# Substitutions in a nanobody against a Spiruromorpha RBD domain-containing protein

The target was an RBD domain-containing protein from Spiruromorpha, possibly a single domain of it: MDLNRRHEYCNTFHVEYYDEYGRAIGIPEKVQPIPGQKLRDCLEHRLRQRGLTPSTVLFFVENSRTPLPDNCDANFLSGQRIVTRGIFRQNLF

The starting nanobody, numbered sequentially rather than by an antibody scheme: EVQLVESGGGLVQPGRSLTLSCAASGFTFRNYIMGWYRQAPGKQRELVAAIDEIRIKIIDSVRGRFTISRDNAKNSIYLQMNSLRPEDTALYYCARIIPGYDGPLVVVYWGQGTQVTVSS

A model of the two together, with the target as the first chain:
């Protein structure tokens, strides 16, 4: 068994990206965080590539209505499916 | 460990200016909304100004007198307070902020505060 494949099963999560209107942006990704990395930082580049500002996004476990904690360590999400949601108008300004 | 350290408060006469500073550490500064709140004696803590990478929010009662700015290279935000009034007397807090789900901004870390007193 490939050691990298073992790590991928233990240390990866799936992410879906949505804008503030609930529209999917791009395709879902499988993400492997760096040890100790916070979720917002882990997804920063991927969010920016999709036109999302990391400071204005919330994160959810799939089917949850409660946002993940602000300081969520991405390494604790192994095997989960994470939904991002862009927030802009009345929630910011 | 997240730290927010405010400075620049003091006692000043009405009409004078102060600049508050907040130095942040322990997180990727540019990825968060930052802001200033204040709490006057006997009142609830209220937003004064917030800033992200793109937008600034400032409350009406201080618009035109207060300016918020951000320096990501120094992990710092600033509040320039001009034309100070006795009503601006309060403990001023730096805050790290995220958007709320369907609601207002949510403060996730508070600084210890810096006192601003405006009096003759």
């Amino acid at each position: 068994m490939d050691l990298n494949r073992r790590h991928e099963y233990c240390n990866t999560f799936h992410v879906e990206y949505y804008d503030e209107y609930g529209r999917a942006i791009g395709i879902p990704e499988k993400v492997q965080p760096i040890p100790g990395q916070k979720l917002r930082d882990c997804l920063e580049h991927r969010l920016r590539q999709r036109g999302l500002t990391p400071s204005t996004v919330l994160f959810f476990v799939e089917n949850s209505r409660t946002p993940l904690p602000d300081n969520c360590d991405a390494n604790f999400l192994s095997g989960q499916r994470i939904v991002t949601r862009g927030i802009f108008r009345q929630n910011l300004f | 460990e997240v730290q927010l350290v405010e400075s620049g408060g003091g006692l000043v006469q009405p009409g004078r200016s102060l600049t508050l500073s907040c130095a942040a550490s322990g997180f990727t500064f540019r990825n968060y909304i930052m802001g200033w709140y204040r709490q006057a004696p006997g009142k609830q803590r209220e937003l004064v100004a917030a800033i992200d990478e793109i937008r600034i929010k400032i409350i009406d009662s201080v618009r035109g007198r207060f300016t918020i700015s951000r320096d990501n290279a120094k992990n710092s935000i600033y509040l320039q307070m001009n034309s100070l009034r006795p009503e601006d007397t309060a403990l001023y807090y730096c805050a790290r902020i995220i958007p709320g789900y369907d609601g207002p901004l949510v403060v996730v870390y508070w600084g210890q505060g810096t006192q601003v007193t405006v009096s003759s």

All structures and binding outcomes here were computed, not measured.

## Y32A and D102T

Predicted binding of the target deteriorated sharply after Y32A and D102T. In the starting design, which served as the first template, binder Tyr32 in CDR1 lay against target Arg40, while binder Asp102 in CDR3 had no stable partner. The mutant could not be placed reliably on the target, so its contacts were unknown. Losing the aromatic ring beside Arg40 was a plausible cause, although the paired substitutions could not be judged separately.

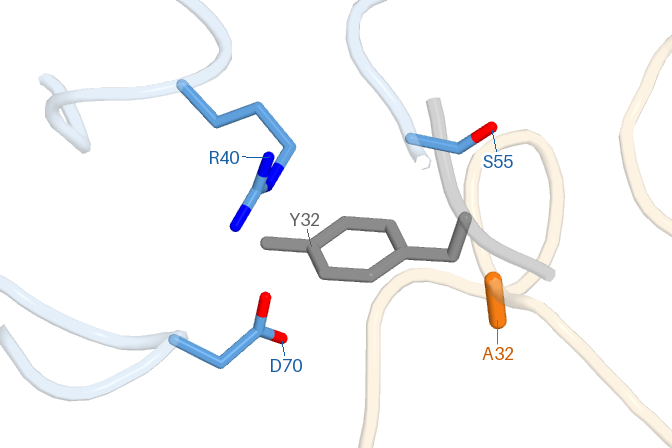
Y32A with target Arg40, Ser55 and Asp70, showing the old side chain in gray, the new one in orange and target residues in blue. Only one of the repeated predictions is pictured each time, with dashes for its possible hydrogen bonds; the text follows the consensus of the predictions, so the two can differ.

## N31F

The next mutant, N31F, was predicted to be a looser binder than the template. Binder Asn31 in CDR1 had fitted against target Arg40, Glu44 and Pro54, hydrogen-bonded to Asp41 and Glu44, and shared a backbone hydrogen bond with Ser55. With phenylalanine there, no dependable binding arrangement emerged. A phenyl ring is bulkier than an amide and cannot replace its hydrogen bonds, so it probably suited this polar site poorly.

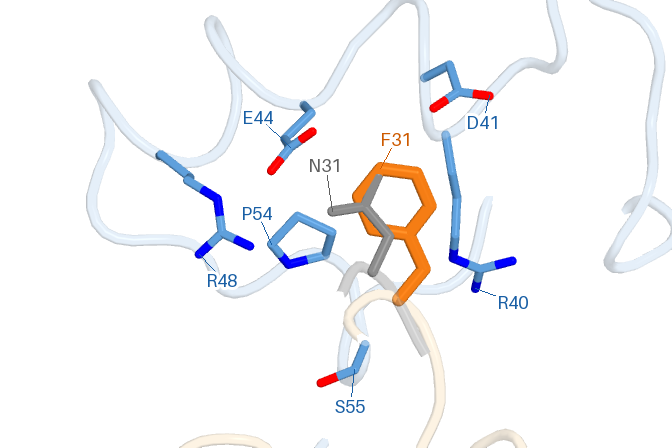
N31F with target Arg40, Asp41, Glu44, Arg48, Pro54 and Ser55.

## I98R

In the I98R mutant, predicted recognition of the target was far better. Binder position 98, in CDR3, rested against target Asp70 both as isoleucine and as arginine. The substitution put a positive group beside a carboxylate that already formed a salt bridge with binder Arg96. Better charge complementarity was the likely benefit, though Arg98 showed no salt bridge of its own. This mutant became the template.

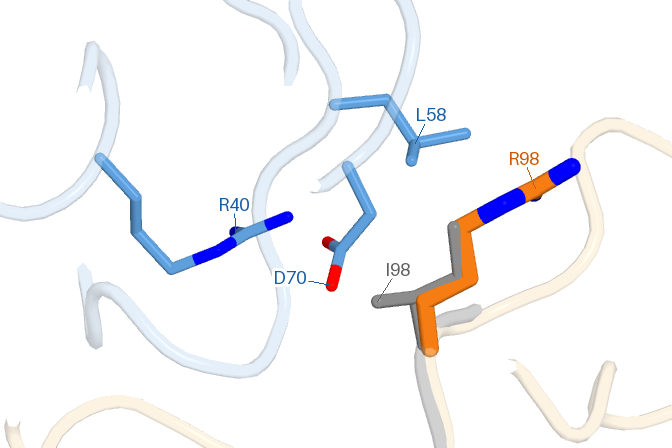
I98R with target Arg40, Leu58 and Asp70.

## N31F and G100L

With N31F and G100L in place, the target was expected to be held much more weakly. In the new template, binder Asn31 also hydrogen-bonded to target Arg48, and binder Gly100 grazed target Leu58 and Ile87. The mutant yielded no trustworthy complex. N31F had already been unfavorable alone; leucine at 100 may have added crowding or restricted a backbone turn, but its share was not isolated.

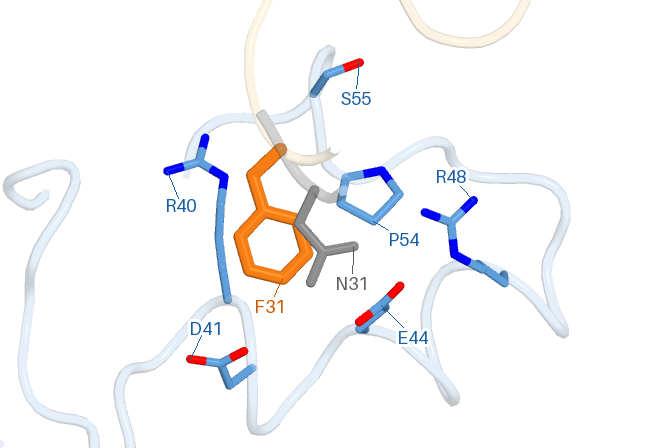
N31F amid target Arg40, Asp41, Glu44, Arg48, Pro54 and Ser55.

## T28R and N31Q

Together, T28R and N31Q pushed predicted binding steeply downward. Binder Thr28 and Asn31 had both hydrogen-bonded to target Asp41, and the mutant's position on the target was too uncertain to assign new contacts. Glutamine keeps the amide but carries it one carbon farther out, which may have misaligned the hydrogen bonds. Arginine might seem a good partner for Asp41, yet it is much longer than threonine. Either change could have been responsible.

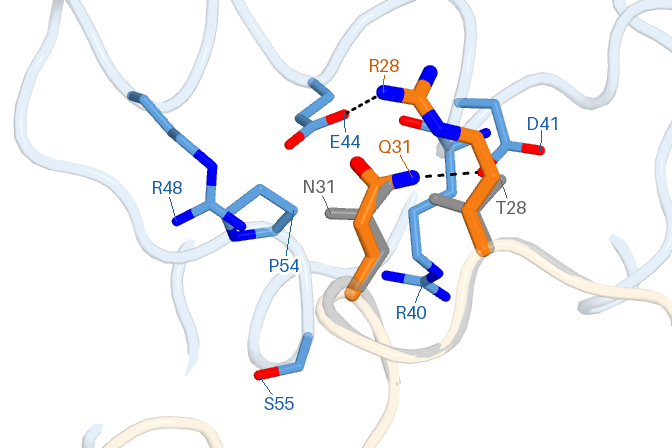
N31Q and T28R with target Arg40, Asp41, Glu44, Arg48, Pro54 and Ser55.

## Y101R and P104D

Modelled binding improved after Y101R and P104D. Binder Tyr101 had contacted target Leu58 and Phe60 and hydrogen-bonded to Arg85. Its replacement, Arg101, lay along target Phe60, Arg65 and Pro67 and hydrogen-bonded to the Arg65 backbone, while bringing a positive charge close to Arg85. Binder Pro104 had made no lasting contact, whereas Asp104 brushed target Leu92.

The gain could have come from the new contacts at 101 or from a change in loop shape on removing the proline. Both substitutions were carried into the template alongside I98R.

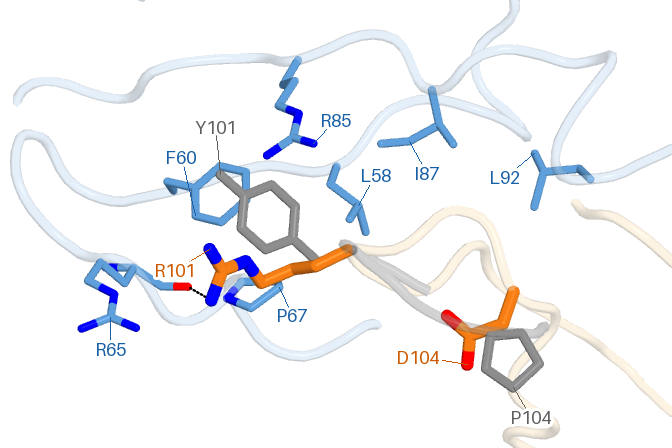
Y101R and P104D with target Leu58, Phe60, Arg65, Pro67, Arg85, Ile87 and Leu92.

## I33V and R101E

The pair I33V and R101E gave a looser predicted binder than the template. Binder Val33 still met target Ser55 and Phe93, as isoleucine had. Binder Glu101, however, kept only target Pro67, losing Phe60, Arg65 and the backbone hydrogen bond. Reversing the charge near target Arg85 might have looked attractive, but no salt bridge appeared. The lost contacts at 101 offered the likelier explanation, without excluding a cost from the smaller valine.

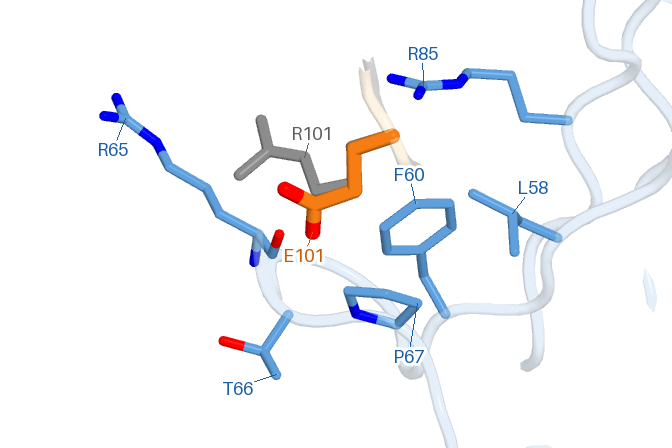
R101E with target Leu58, Phe60, Arg65, Thr66, Pro67 and Arg85.

## N31H and L105T

In the mutant carrying N31H and L105T, computed recognition was far poorer, and no reliable bound structure was obtained. Histidine can form hydrogen bonds, but its ring may not have reproduced those between binder Asn31 and target Asp41, Glu44 and Arg48. Meanwhile, a smaller, more polar threonine replaced binder Leu105, which had made a hydrophobic contact with target Leu92. Two parts of the interface changed at once, so neither could take the blame alone.

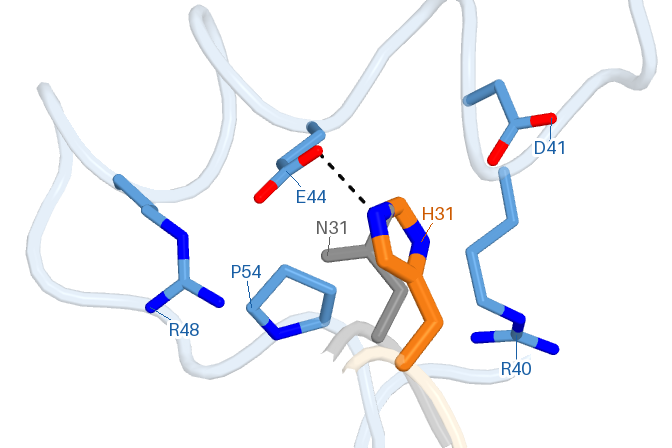
N31H with target Arg40, Asp41, Glu44, Arg48 and Pro54.

## G100A and Y109F

Had G100A and Y109F been adopted, the target would have been held more weakly, according to the prediction. Binder Ala100 skimmed target Leu58 and Ile87 just as glycine had. Binder Tyr109 had only a glancing contact with target Asn71, and Phe109 had no consistent partner. These small contact changes did not explain the decline.

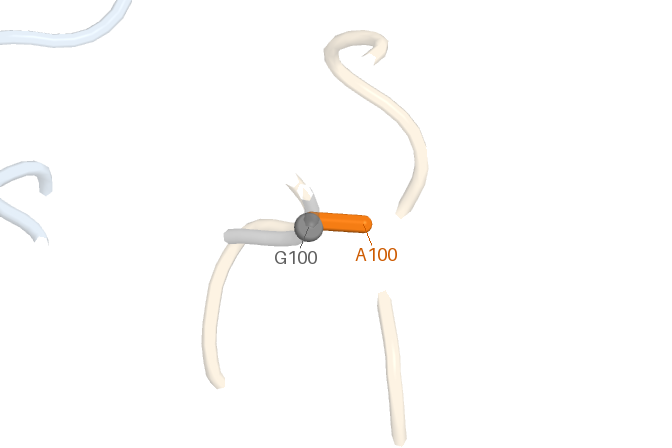
G100A, with no target residue close enough to be drawn.

## Y32Q and R55I

Y32Q with R55I drove predicted binding far downward. Binder Tyr32 had leaned on target Arg40, and binder Arg55 in CDR2 on target Arg89 and Phe93. The mutant could not be positioned with any certainty. As in the Y32A mutant, removing the ring at 32 coincided with a large loss. This suggested a role for the tyrosine, although both mutants carried a second substitution.

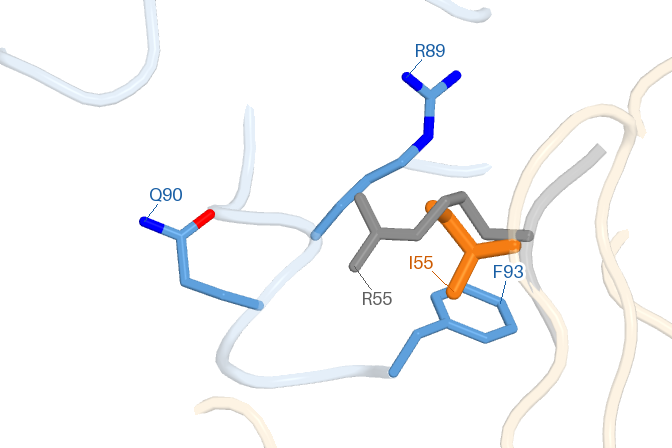
R55I, laid onto the template's pose, with target Arg89, Gln90 and Phe93.

## R101S and G103Y

Computed binding deteriorated after R101S and G103Y. Binder Ser101 gave up arginine's contacts with target Phe60, Arg65 and Pro67 and only just reached Leu58. Binder Tyr103 settled against target Ile87 and Asn91, which glycine had merely grazed, along with Leu92. Elsewhere, binder Tyr32 gained a contact with target Asp70, while binder Pro99 lost its contact with target Ile87. The added contacts apparently did not make up for those surrendered.

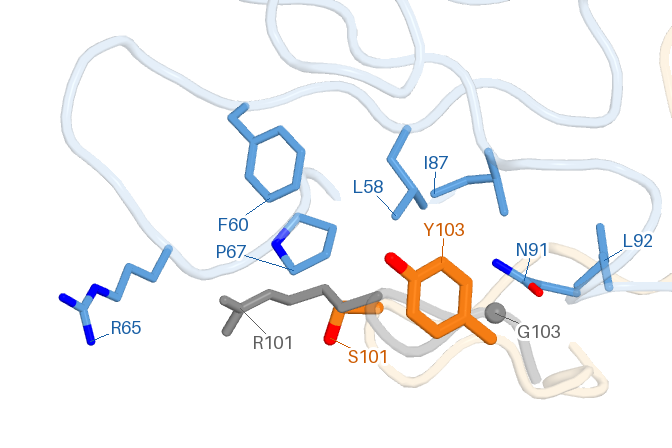
R101S and G103Y with target Leu58, Phe60, Arg65, Pro67, Ile87, Asn91 and Leu92.

## Y109R

Tested alone, Y109R produced a looser predicted binder than the template. The faint contact between binder Tyr109 and target Asn71 disappeared, and arginine found no regular partner. So marginal a contact hardly accounted for the result. The tyrosine may instead have helped support CDR3, an inference also compatible with the earlier mutant containing Y109F.

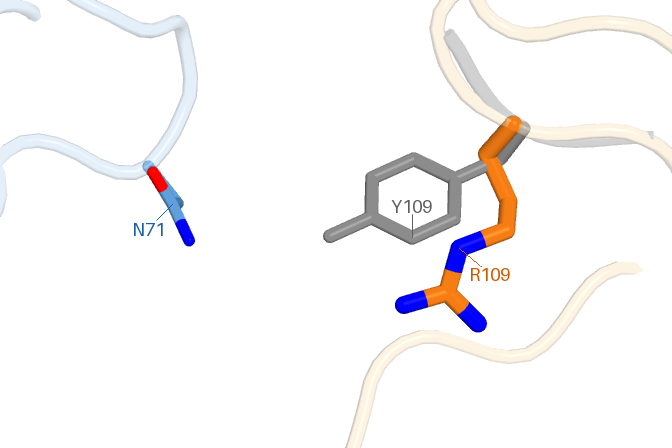
Y109R with target Asn71.

## R30K and K57T

In the R30K and K57T mutant, predicted recognition was poorer. Binder Lys30 preserved the salt bridge to target Glu44 and no longer placed a positive charge close to target Arg48. Binder Thr57 touched target Phe93, as lysine had. The contacts thus gave no clear reason for the loss: keeping the same partners did not guarantee the same outcome.

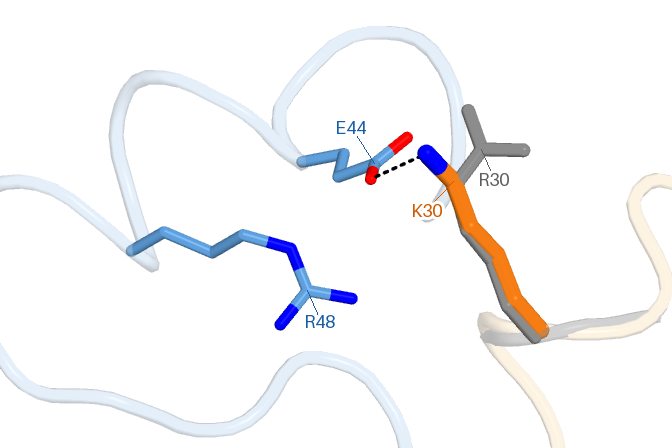
R30K with target Glu44 and Arg48.

## R55M

With R55M, the target was predicted to be held about equally tightly. Binder Met55 retained arginine's contacts with target Arg89 and Phe93, suggesting that a long, flexible side chain mattered more here than charge. Binder Tyr32 gained a hydrogen bond to target Asp41 and a contact with Asp70, and binder Asp52 gained a hydrogen bond to target Ser55. These brought no clear advantage, and the template kept Arg55.

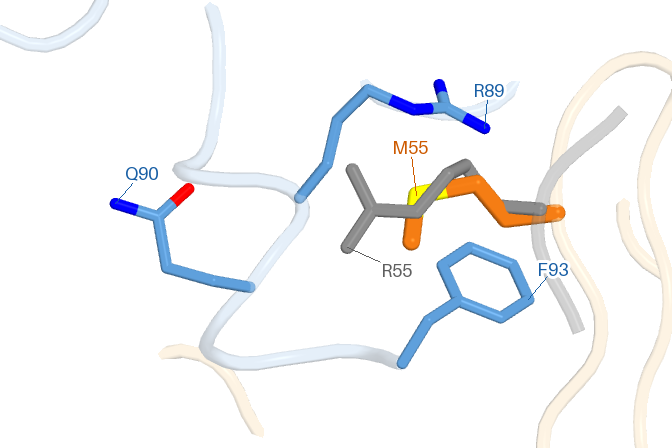
R55M with target Arg89, Gln90 and Phe93.

## N31Y and P99D

N31Y and P99D sent modelled binding sharply downward, leaving no credible bound arrangement. Tyrosine put another large ring in place of binder Asn31 and its hydrogen-bonding amide. Binder Pro99 had nestled among target Thr56, Leu58, Ile87 and Leu92, a mostly hydrophobic patch where a charged aspartate would be costly to bury. Both substitutions were plausible causes.

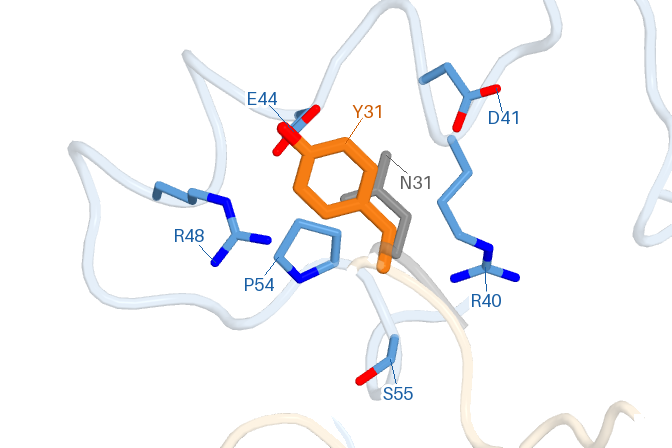
N31Y, laid onto the template's pose, with target Arg40, Asp41, Glu44, Arg48, Pro54 and Ser55.

## R98E and R101L

Predicted binding deteriorated after R98E and R101L. Where binder Arg98 had rested against target Asp70, Glu98 brought two negative charges together. Binder Leu101 contacted target Leu58, Phe60 and Pro67, giving up arginine's hydrogen bond to the target Arg65 backbone. Repulsion at 98 was the more natural suspect, given the earlier benefit of I98R, but this mutant alone could not separate the two effects.

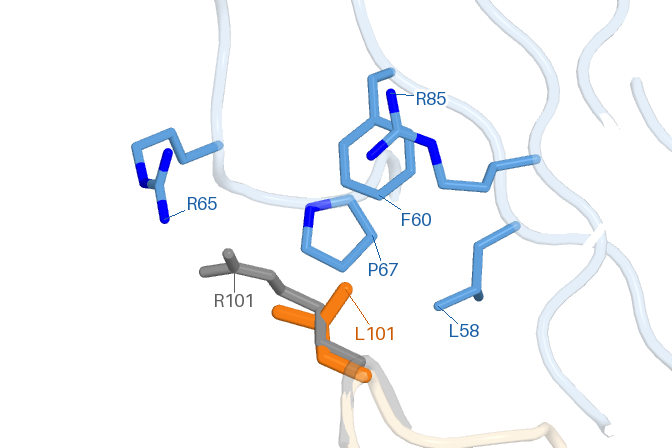
R101L with target Leu58, Phe60, Arg65, Pro67 and Arg85.

## I56M and R101L

The combination of I56M and R101L gave a tighter predicted binder than the template, and both were kept. Binder position 56 made only light contact with target Phe93 before and after. Binder Leu101 again exchanged target Arg65 for Leu58, kept Phe60 and Pro67, and removed the positive charge near Arg85. Hydrogen bonds also appeared from binder Tyr32 to target Asp41 and from binder Asp52 to target Ser55.

Leucine plausibly matched this hydrophobic patch better, which would point to R98E as the liability in the preceding mutant. R101L was never tested alone, however, so a contribution from Met56 remained possible.

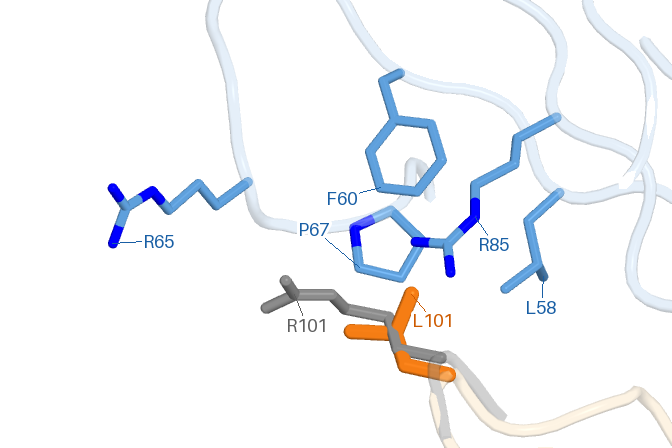
R101L beside target Leu58, Phe60, Arg65, Pro67 and Arg85.

## The design with I56M, I98R, Y101L and P104D

The best design overall differed from the start by I56M, I98R, Y101L and P104D. It was predicted to bind far better than the starting nanobody, and its interface was modelled with confidence.

Its sequence: EVQLVESGGGLVQPGRSLTLSCAASGFTFRNYIMGWYRQAPGKQRELVAAIDEIRMKIIDSVRGRFTISRDNAKNSIYLQMNSLRPEDTALYYCARIRPGLDGDLVVVYWGQGTQVTVSS

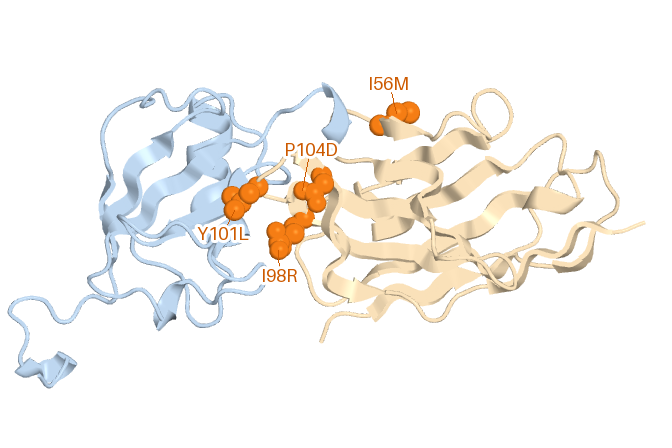
The whole final complex, with the target in pale blue, the binder in pale orange and side chains that differ from the start as orange spheres.

## What this target wants from a binder

In CDR1, the predictions favored a precise polar fit against the target's charged helix. Binder Asn31 hydrogen-bonded to target Asp41, Glu44 and Arg48 and to the Ser55 backbone, flanked by binder Thr28, Arg30 and the aromatic Tyr32. Every mutant that replaced Asn31 or Tyr32 fared worse, although only N31F was examined alone.

In CDR3, they favored positive side chains at binder positions 96 and 98 beside target Asp70, with I98R the clearest single gain. Nonpolar residues suited the neighboring surface: binder Pro99 against target Leu58, Ile87 and Leu92, binder Leu101 against target Leu58, Phe60 and Pro67, and binder Leu105 against target Leu92. In CDR2, binder Glu53 paired with target Arg48 and several side chains gathered around target Phe93, with arginine or methionine serving about equally at binder position 55.

The predictions argued against larger residues at binder position 31 and against replacing Tyr109. With less certainty, because the substitutions came in pairs, they also disfavored losing the ring at 32, acidic residues at 98, 99 or 101, serine at 101, and replacing Gly100.